Researcher: The starting design is a 75-residue minibinder against a PEP-CTERM sorting domain-containing protein from Bacteroidota.

Target: MRKLFLSLVLFGSYMSCAQVGIGTTTPAVSSMLEISSTSDGGITYKGFMPPRVPTISNRNSINPSFGDEGLIVFVAGIECLQIWNGSTWEDIHCLNNISFASMFQNFDLSTGWGYSSDIPFFDNGADGFYGITNSTNGGFSNITTLTNDFLGILDMNDEGTNGTAGFATITFNTINVSGASSGVTLSFDYEFYEFDTGDDVYYTVTIDGIPQTEVQLINGFANLSLNGNVSVNAPPGTTTIGLSIRIRQNGAGDYAGFDNFAIVPN

Starting binder: GKVDISILFKSISSSAKSASAKIRVEDEDGNLLPLLSPQIINADHLPPGSSDTKNISLKTDEDKVKVYVEFELKD

Predicted complex (target, then binder):
């Protein structure tokens, strides 16, 4: 009698998960890659380091396509973690940012925002004035909205005898504002008393070294008197900001004042 | 007395813009006060997102006045 041996061979299909766990055998079902910070029960801890490139030029050589948004690199030369958005590299975060608090010039106790003039300050009394003054100095009592000390102007040109036949320019120092992640606001106060033909004031804001269109603050006629406040917004991503003011004033009894210059984070 | 006028120029444009405000002042009977009129106040090349508040004080012997402000964009 031949004994018939029946052998059953079972072939099973196993679905394998293509998930990767580093330091874990149970990665979350929603992840393709999970990295645990520890693999030894919390005795030692480790992080994740994305690809590091030395320079912006090296980053650019990656040359990603439109469909590669989500690529992450750390650019060591600028110390920024960046992401590709399909057309450009955006900062996620930069390690070298310094917070920006504020910068002021009020000609009194807050004088950190420095400035220079293309002509020297002078004091010829009622015949002309260009400098730091206040409302108790003779005819500067006509400046009524600026308190304490302010930059004051009277008869600066005087047919050229007071040191200029044209404009004088006050230039404020360029300020690094890169630490203001939401941008900054530049502002100042002004007052003009009885400005007439030949009395003019302009200002220029410079953003990232590029002068913006010059703004005419006043073109004097018919003894125009007014005061006000200028507020100029520089957007997020601005690194430097500057200000210059050009003024010409020719006439006894015509007064100007400027005060409370500020750069403040948004 | 005095007439105090505050004019806010605020840019909502994506480019620098210029504007003017023309101020006319009349007595209660609608007669123009020629020494107070017209006042033309300019904000030239105002940068995007910036503002300038201009305050004007006009002296008058009238007890009451009517103030008209005509705002005009400039190219």
């Amino acid at each position: 009698m031949r004994k018939l041996f029946l052998s059953l061979v079972l072939f099973g299909s196993y679905m394998s998960c293509a998930q990767v766990g580093i330091g874990t055998t149970t990665p979350a079902v929603s992840s393709m890659l999970e990295i645990s910070s520890t693999s030894d029960g919390g005795i030692t801890y480790k992080g994740f380091m994305p690809p590091r490139v030395p320079t912006i030029s090296n980053r650019n050589s990656i040359n990603p396509s439109f469909g590669d948004e989500g690529l992450i690199v750390f650019v060591a030369g600028i110390e920024c973690l960046q992401i590709w958005n399909g057309s450009t590299w955006e900062d996620i975060h930069c390690l070298n940012n310094i917070s920006f608090a504020s910068m002021f010039q009020n000609f009194d106790l807050s004088t950190g925002w420095g400035y220079s003039s293309d002509i020297p300050f002078f004091d010829n009394g009622a015949d002309g004035f260009y400098g730091i003054t206040n409302s108790t100095n003779g005819g500067f009592s006509n400046i009524t909205t600026l308190t304490n000390d302010f930059l004051g102007i009277l008869d600066m040109n005087d047919e050229g005898t007071n040191g200029t036949a044209g404009f004088a320019t006050i230039t404020f120092n360029t300020i690094n504002v890169s630490g203001a992640s939401s941008g900054v606001t530049l502002s100042f106060d002004y007052e003009f008393y009885e400005f007439d033909t030949g009395d003019d004031v302009y200002y220029t804001v410079t953003i990232d070294g590029i002068p913006q269109t010059e703004v005419q603050l006043i073109n004097g006629f018919a003894n125009l008197s007014l005061n006000g406040n200028v507020s100029v917004n520089a957007p997020p991503g601005t690194t430097t900001i500057g200000l210059s003011i050009r003024i010409r004033q020719n006439g006894a009894g015509d007064y100007a004042g400027f005060d409370n210059f500020a750069i403040v984070p948004n | 007395g005095k007439v105090d006028i505050s004019i806010l120029f605020k840019s909502i444009s994506s480019s620098a813009k210029s504007a003017s405000a023309k101020i006319r002042v009349e007595d209660e009977d609608g007669n123009l006060l020629p020494l107070l009129s017209p006042q033309i106040i300019n904000a030239d090349h105002l940068p995007p997102g910036s503002s300038d508040t201009k305050n004007i004080s006009l002296k008058t012997d009238e007890d009451k006045v009517k103030v008209y402000v005509e705002f005009e964009l400039k190219d």

How does it sit?

Modeller: The binder's fourth strand pairs with a target strand: binder Ser51, Thr53 and Asn55 form backbone hydrogen bonds with target Ser231, Asn229 and Asn227, respectively. Between them, binder Asp52 and Lys54 hydrogen-bond to target Tyr190. From the third strand, binder Ile41, Asp44 and His45 rest against target Leu224, Gln216 and Thr213. All structures and binding effects here are computed, and none has been tested experimentally.

Researcher: True or false: changing binder Pro47 to Leu would boost affinity.

Modeller: True, predicted affinity rises sharply. In this loop, proline only grazes target Val215 and Val232, whereas leucine settles against target Gln212. Its longer reach may explain the gain, which comes even though binder Ile41 leaves target Leu224 and binder His45 loses a hydrogen bond to the target's Glu214 backbone. This mutant becomes the current lead.

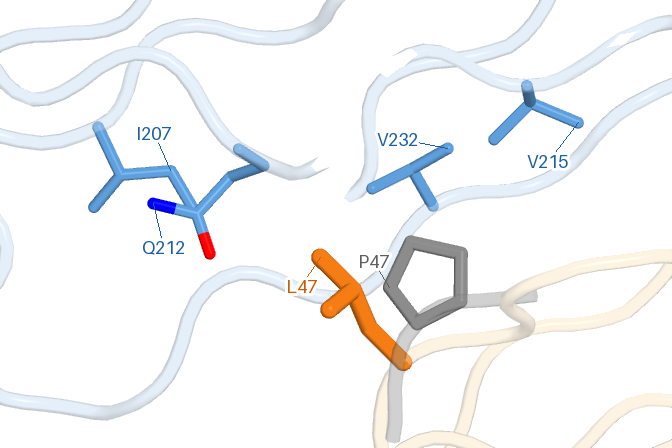
Binder Pro47 to Leu, with the old side chain gray, the new one orange, and target Ile207, Gln212, Val215 and Val232 blue. Only one of the repeated predictions is pictured each time, with dashes for its possible hydrogen bonds; the text counts only contacts that most of the models share.

Researcher: Verdict on Gly49 to Ser together with Asp52 to Asn?

Modeller: Strongly detrimental in the prediction. In the current lead, Gly49 brushes target Asn233, and Asp52 both touches and hydrogen-bonds to target Tyr190. The mutant has no reliable placement, so its contacts are unknown. Losing glycine's flexibility or aspartate's charge could matter, but the two mutations cannot be separated.

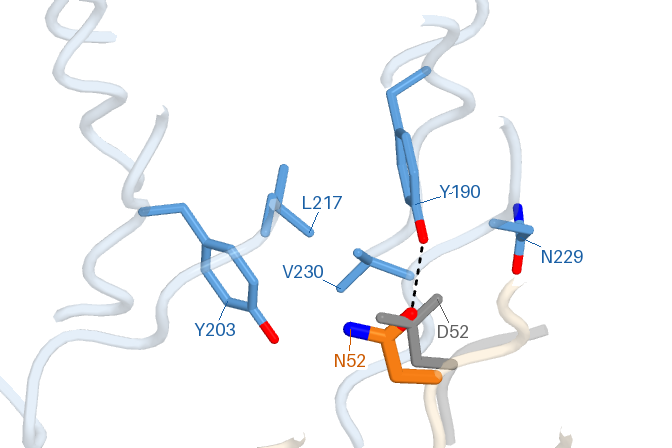
Binder Asp52 to Asn, with target Tyr190, Leu217 and Val230.

Researcher: Say what Ser50 to Thr does to the interaction.

Modeller: It loosens the modelled interaction, so serine stays. On the fourth strand, Ser50 lies against target Val232 and hydrogen-bonds to the backbone of target Asn233. Threonine loses that bond and only skims the surface, perhaps because its extra methyl group misdirects the hydroxyl. New contacts from binder His45 to target Glu214 and binder Asp52 to target Val230 do not compensate.

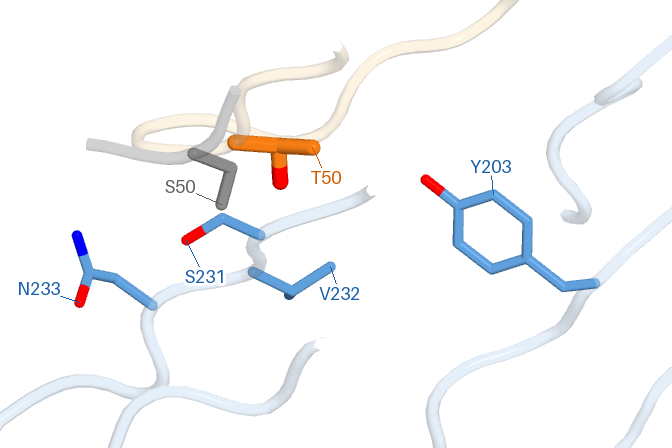
Binder Ser50 to Thr, with target Tyr203, Ser231, Val232 and Asn233.

Researcher: What is the expected outcome of Asp44 to Pro plus Lys54 to Phe?

Modeller: Binding is predicted to be severely impaired relative to the current lead. Asp44 has little contact with the target, while Lys54 hydrogen-bonds to target Tyr190 and the backbone of target Leu217. No dependable complex emerges for the mutant. Phenylalanine cannot make those bonds, and proline may distort the third strand, so either could be responsible.

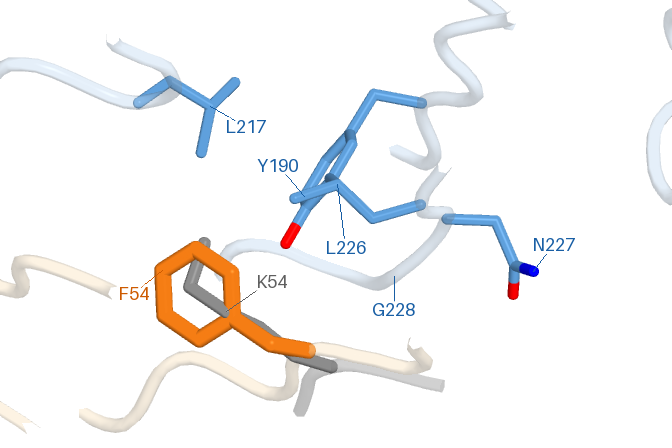
Binder Lys54 to Phe, with target Tyr190, Leu217 and Leu226.

Researcher: How about Asp52 to Lys? Worth it?

Modeller: Probably not; binding is predicted to fall steeply. The mutation replaces a short hydrogen-bond acceptor beside target Tyr190 with a long, positive side chain, and the binder's position becomes uncertain. Lysine's charge may be hard to accommodate near target Leu217 and Val230.

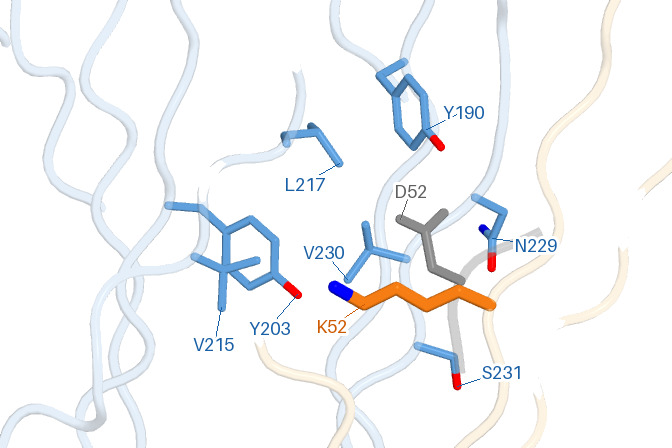
Binder Asp52 to Lys, overlaid on the earlier design's pose, with target Tyr190, Leu217 and Val230.

Researcher: Does Asp52 to Pro leave affinity intact?

Modeller: No, predicted affinity drops a long way. The aspartate that bonds to target Tyr190 is gone, and there is no trustworthy arrangement from which to read new contacts. Proline lacks a backbone NH and restricts the chain, which plausibly disrupts the strand between the paired binder residues Ser51 and Thr53.

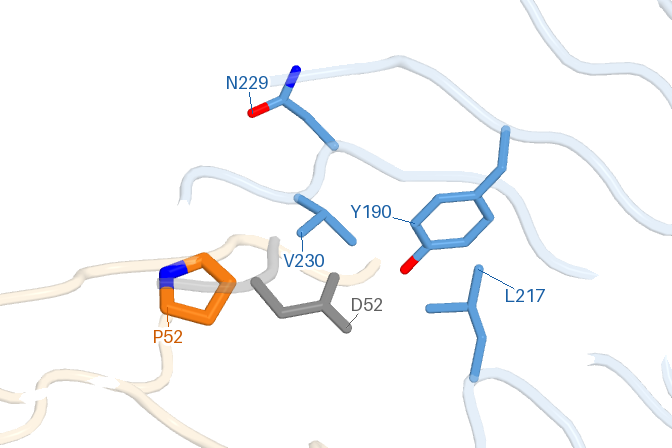
Binder Asp52 to Pro, overlaid on the earlier design's pose, with target Tyr190, Asn229 and Val230.

Researcher: True or false: Ile56 to Pro would boost affinity.

Modeller: True, computed affinity goes up. Farther along the fourth strand, isoleucine scarcely reaches target Ser225 and Leu226, but proline nestles against Leu226. Binder Ser57 also gains a backbone hydrogen bond with target Ser225, and binder Lys59 a salt bridge with target Glu194. Here the ring may hold the chain in a shape that extends the pairing. Pro56 joins Leu47 in the current lead.

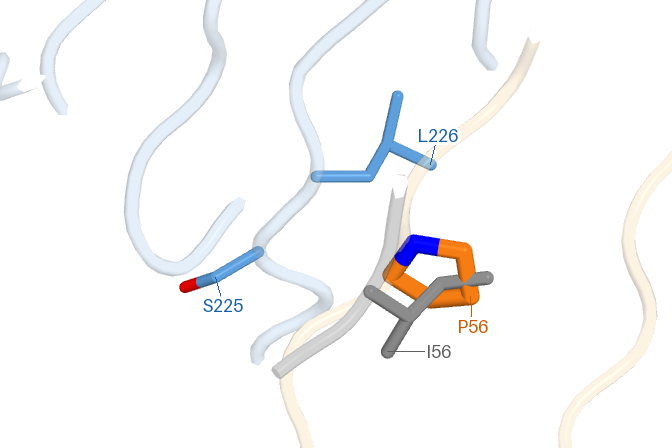
Binder Ile56 to Pro, with target Ser225 and Leu226.

Researcher: Verdict on Ser14 to Leu?

Modeller: Detrimental to predicted binding. Neither residue makes steady contact with the target from this loop. Elsewhere, binder Pro48 and Ser50 lose hydrogen bonds to target Asn233, and binder Thr53 loses one to target Tyr190, while binder Leu47 and Ser57 gain some packing. The contacts do not explain how this mutation causes those shifts.

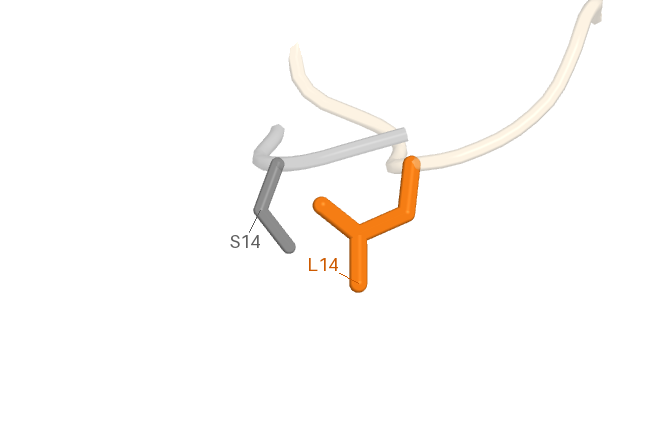
Binder Ser14 to Leu, with no target residue close enough to be drawn.

Researcher: Say what Asn55 to Ile does to the interaction.

Modeller: It greatly loosens the predicted interaction. Isoleucine keeps the backbone pairing and packing with target Asn227 but cannot make asparagine's side-chain hydrogen bond to it. The bonds to target Asn233 and the salt bridge to target Glu194 also disappear, despite new packing by binder Pro38 and Leu47. The amide may help keep the whole strand seated.

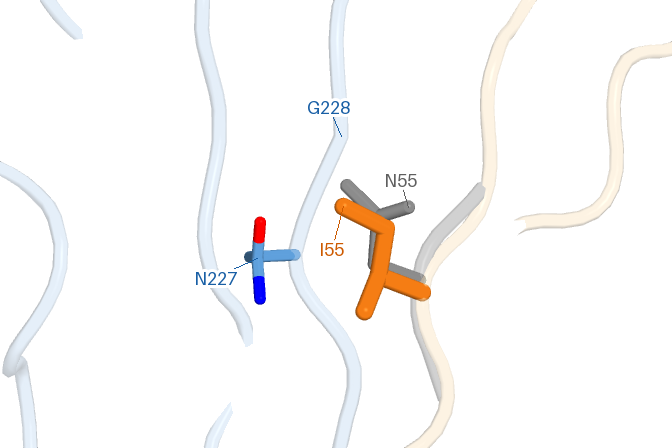
Binder Asn55 to Ile, with target Asn227 and Gly228.

Researcher: What is the expected outcome of Ser11 to Val with Asp52 to Leu?

Modeller: Binding is expected to improve, and both mutations enter the current lead. Position 11, on the first strand, has no lasting target contact either way. Position 52 trades its hydrogen bond to target Tyr190 for packing against target Val230. Binder Lys54 also gains contact with target Leu217 and a bond to the target's Gln216 backbone. Leucine suiting this largely nonpolar patch is the likelier explanation, though no mutant isolates it.

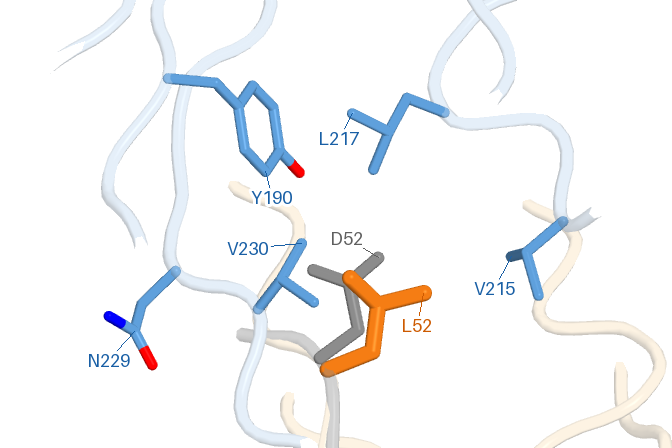
Binder Asp52 to Leu, with target Tyr190, Val215, Leu217 and Val230.

Researcher: Is Asn55 to Asp worth making?

Modeller: Probably not; a large fall in binding is predicted. Asn55 bonds to target Asn227, whereas the mutant cannot be placed with confidence. Aspartate is nearly the same shape, but its side chain is charged and cannot donate a hydrogen bond. Together with the isoleucine result, this suggests that the neutral amide matters.

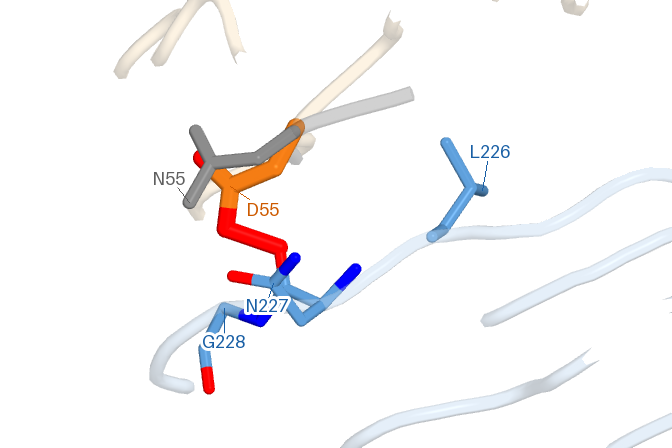
Binder Asn55 to Asp, with target Leu226, Asn227 and Gly228.

Researcher: Does Lys17 to Ser with Leu52 to His leave affinity intact?

Modeller: No, modelled affinity drops sharply. Lys17, on the second strand, has no consistent target contact, while Leu52 rests on target Val230. The mutant's binding mode is unresolved. A rigid, more polar histidine may fit that patch poorly, although an effect from position 17 cannot be excluded.

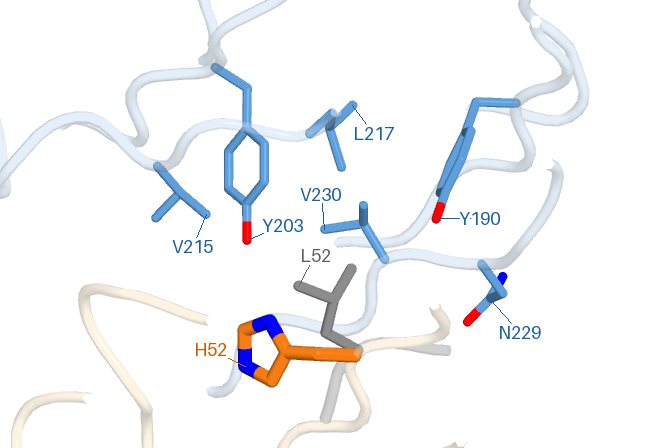
Binder Leu52 to His, overlaid on the earlier design's pose, with target Tyr190, Leu217 and Val230.

Researcher: True or false: Asn55 to Tyr plus Pro56 to Tyr would boost affinity.

Modeller: False; predicted affinity goes far down. These mutations remove both the amide that bonds to target Asn227 and the proline that sits on target Leu226, and no convincing complex results. Adjacent bulky rings might also crowd the paired strands, but neither mutation can be singled out.

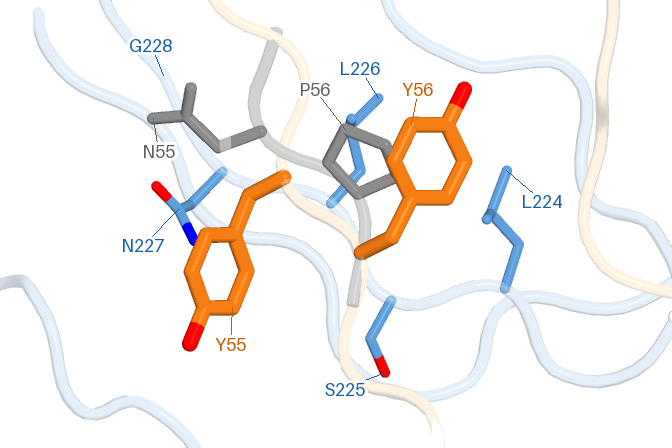
Binder Asn55 to Tyr and Pro56 to Tyr, overlaid on the earlier design's pose, with target Ser225, Leu226 and Asn227.

Researcher: Verdict on Asn55 to Ala with Lys59 to His?

Modeller: Highly detrimental, by the prediction. The mutant's contacts are uncertain, but alanine cannot supply the side-chain bond to target Asn227, and a mostly neutral histidine is a poor substitute in the salt bridge to target Glu194. Either loss could contribute.

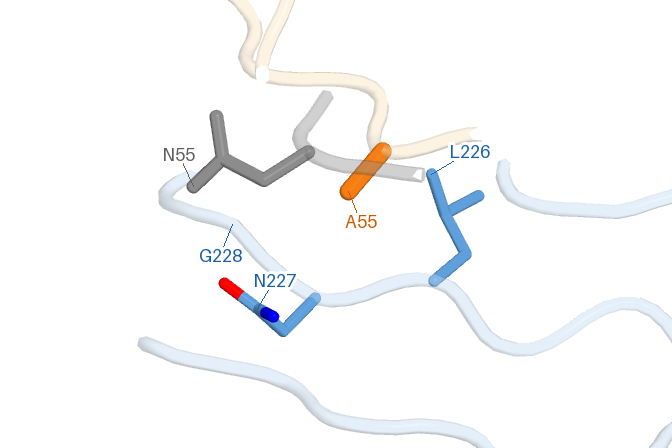
Binder Asn55 to Ala, overlaid on the earlier design's pose, with target Leu226, Asn227 and Gly228.

Researcher: Say what His45 to Asn with Lys54 to Ile does to the interaction.

Modeller: It is predicted to loosen it severely. In the current lead, His45 leans on target Thr213, while Lys54 bonds to the backbones of target Gln216 and Leu217 and lies against target Leu217 and Leu226. The mutant has no well-defined position. Isoleucine, like phenylalanine, lacks lysine's hydrogen-bonding tip, which may explain both results, though each comes with a second mutation.

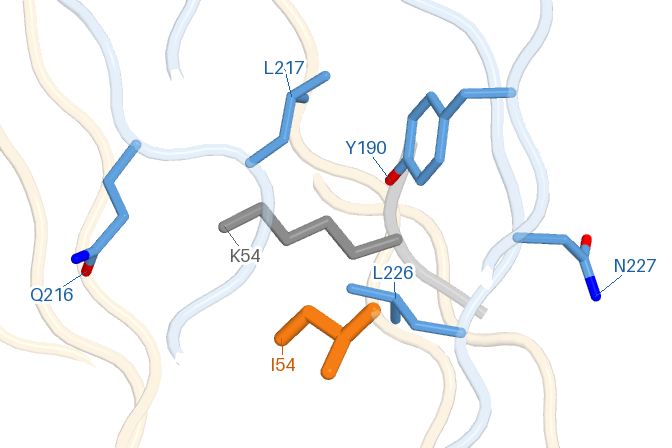
Binder Lys54 to Ile, overlaid on the earlier design's pose, with target Gln216, Leu217 and Leu226.

Researcher: Which design is best overall?

Modeller: The current lead, carrying Ser11 to Val, Pro47 to Leu, Asp52 to Leu and Ile56 to Pro. It is predicted to bind far better than the start, with a confidently modelled interface.

Final binder: GKVDISILFKVISSSAKSASAKIRVEDEDGNLLPLLSPQIINADHLLPGSSLTKNPSLKTDEDKVKVYVEFELKD

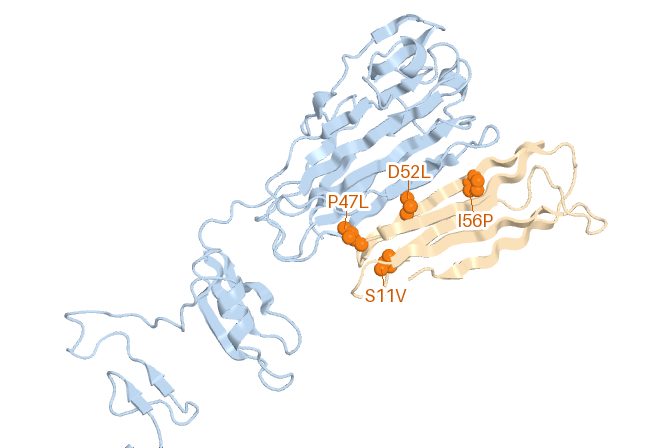
The whole final complex, with the target pale blue, the binder pale orange, and side chains that differ from the start as orange spheres.

Researcher: What does this target want from a binder?

Modeller: The predictions favor a strand that pairs with the target from Ser225 to Ser231, through the backbones of binder positions 51, 53, 55 and 57. For packing, they favor binder Leu47 against target Gln212, binder Pro56 against target Leu226 and probably binder Leu52 against target Val230.

They also favor specific polar groups on the binder: a small serine at 50 for the target's Asn233 backbone, and a neutral amide at 55 for target Asn227. Binder Lys54 reaching target Gln216 and Leu217, binder Lys59 meeting target Glu194, and binder His45 on target Thr213 look worth keeping, though that evidence comes from double mutants.

The predictions argue against lysine or proline at binder position 52, threonine at 50, replacing Asn55, and even leucine at 14, away from the interface. Proline depends on its place: it is disfavored at 52 but favored at 56, near the end of the paired stretch.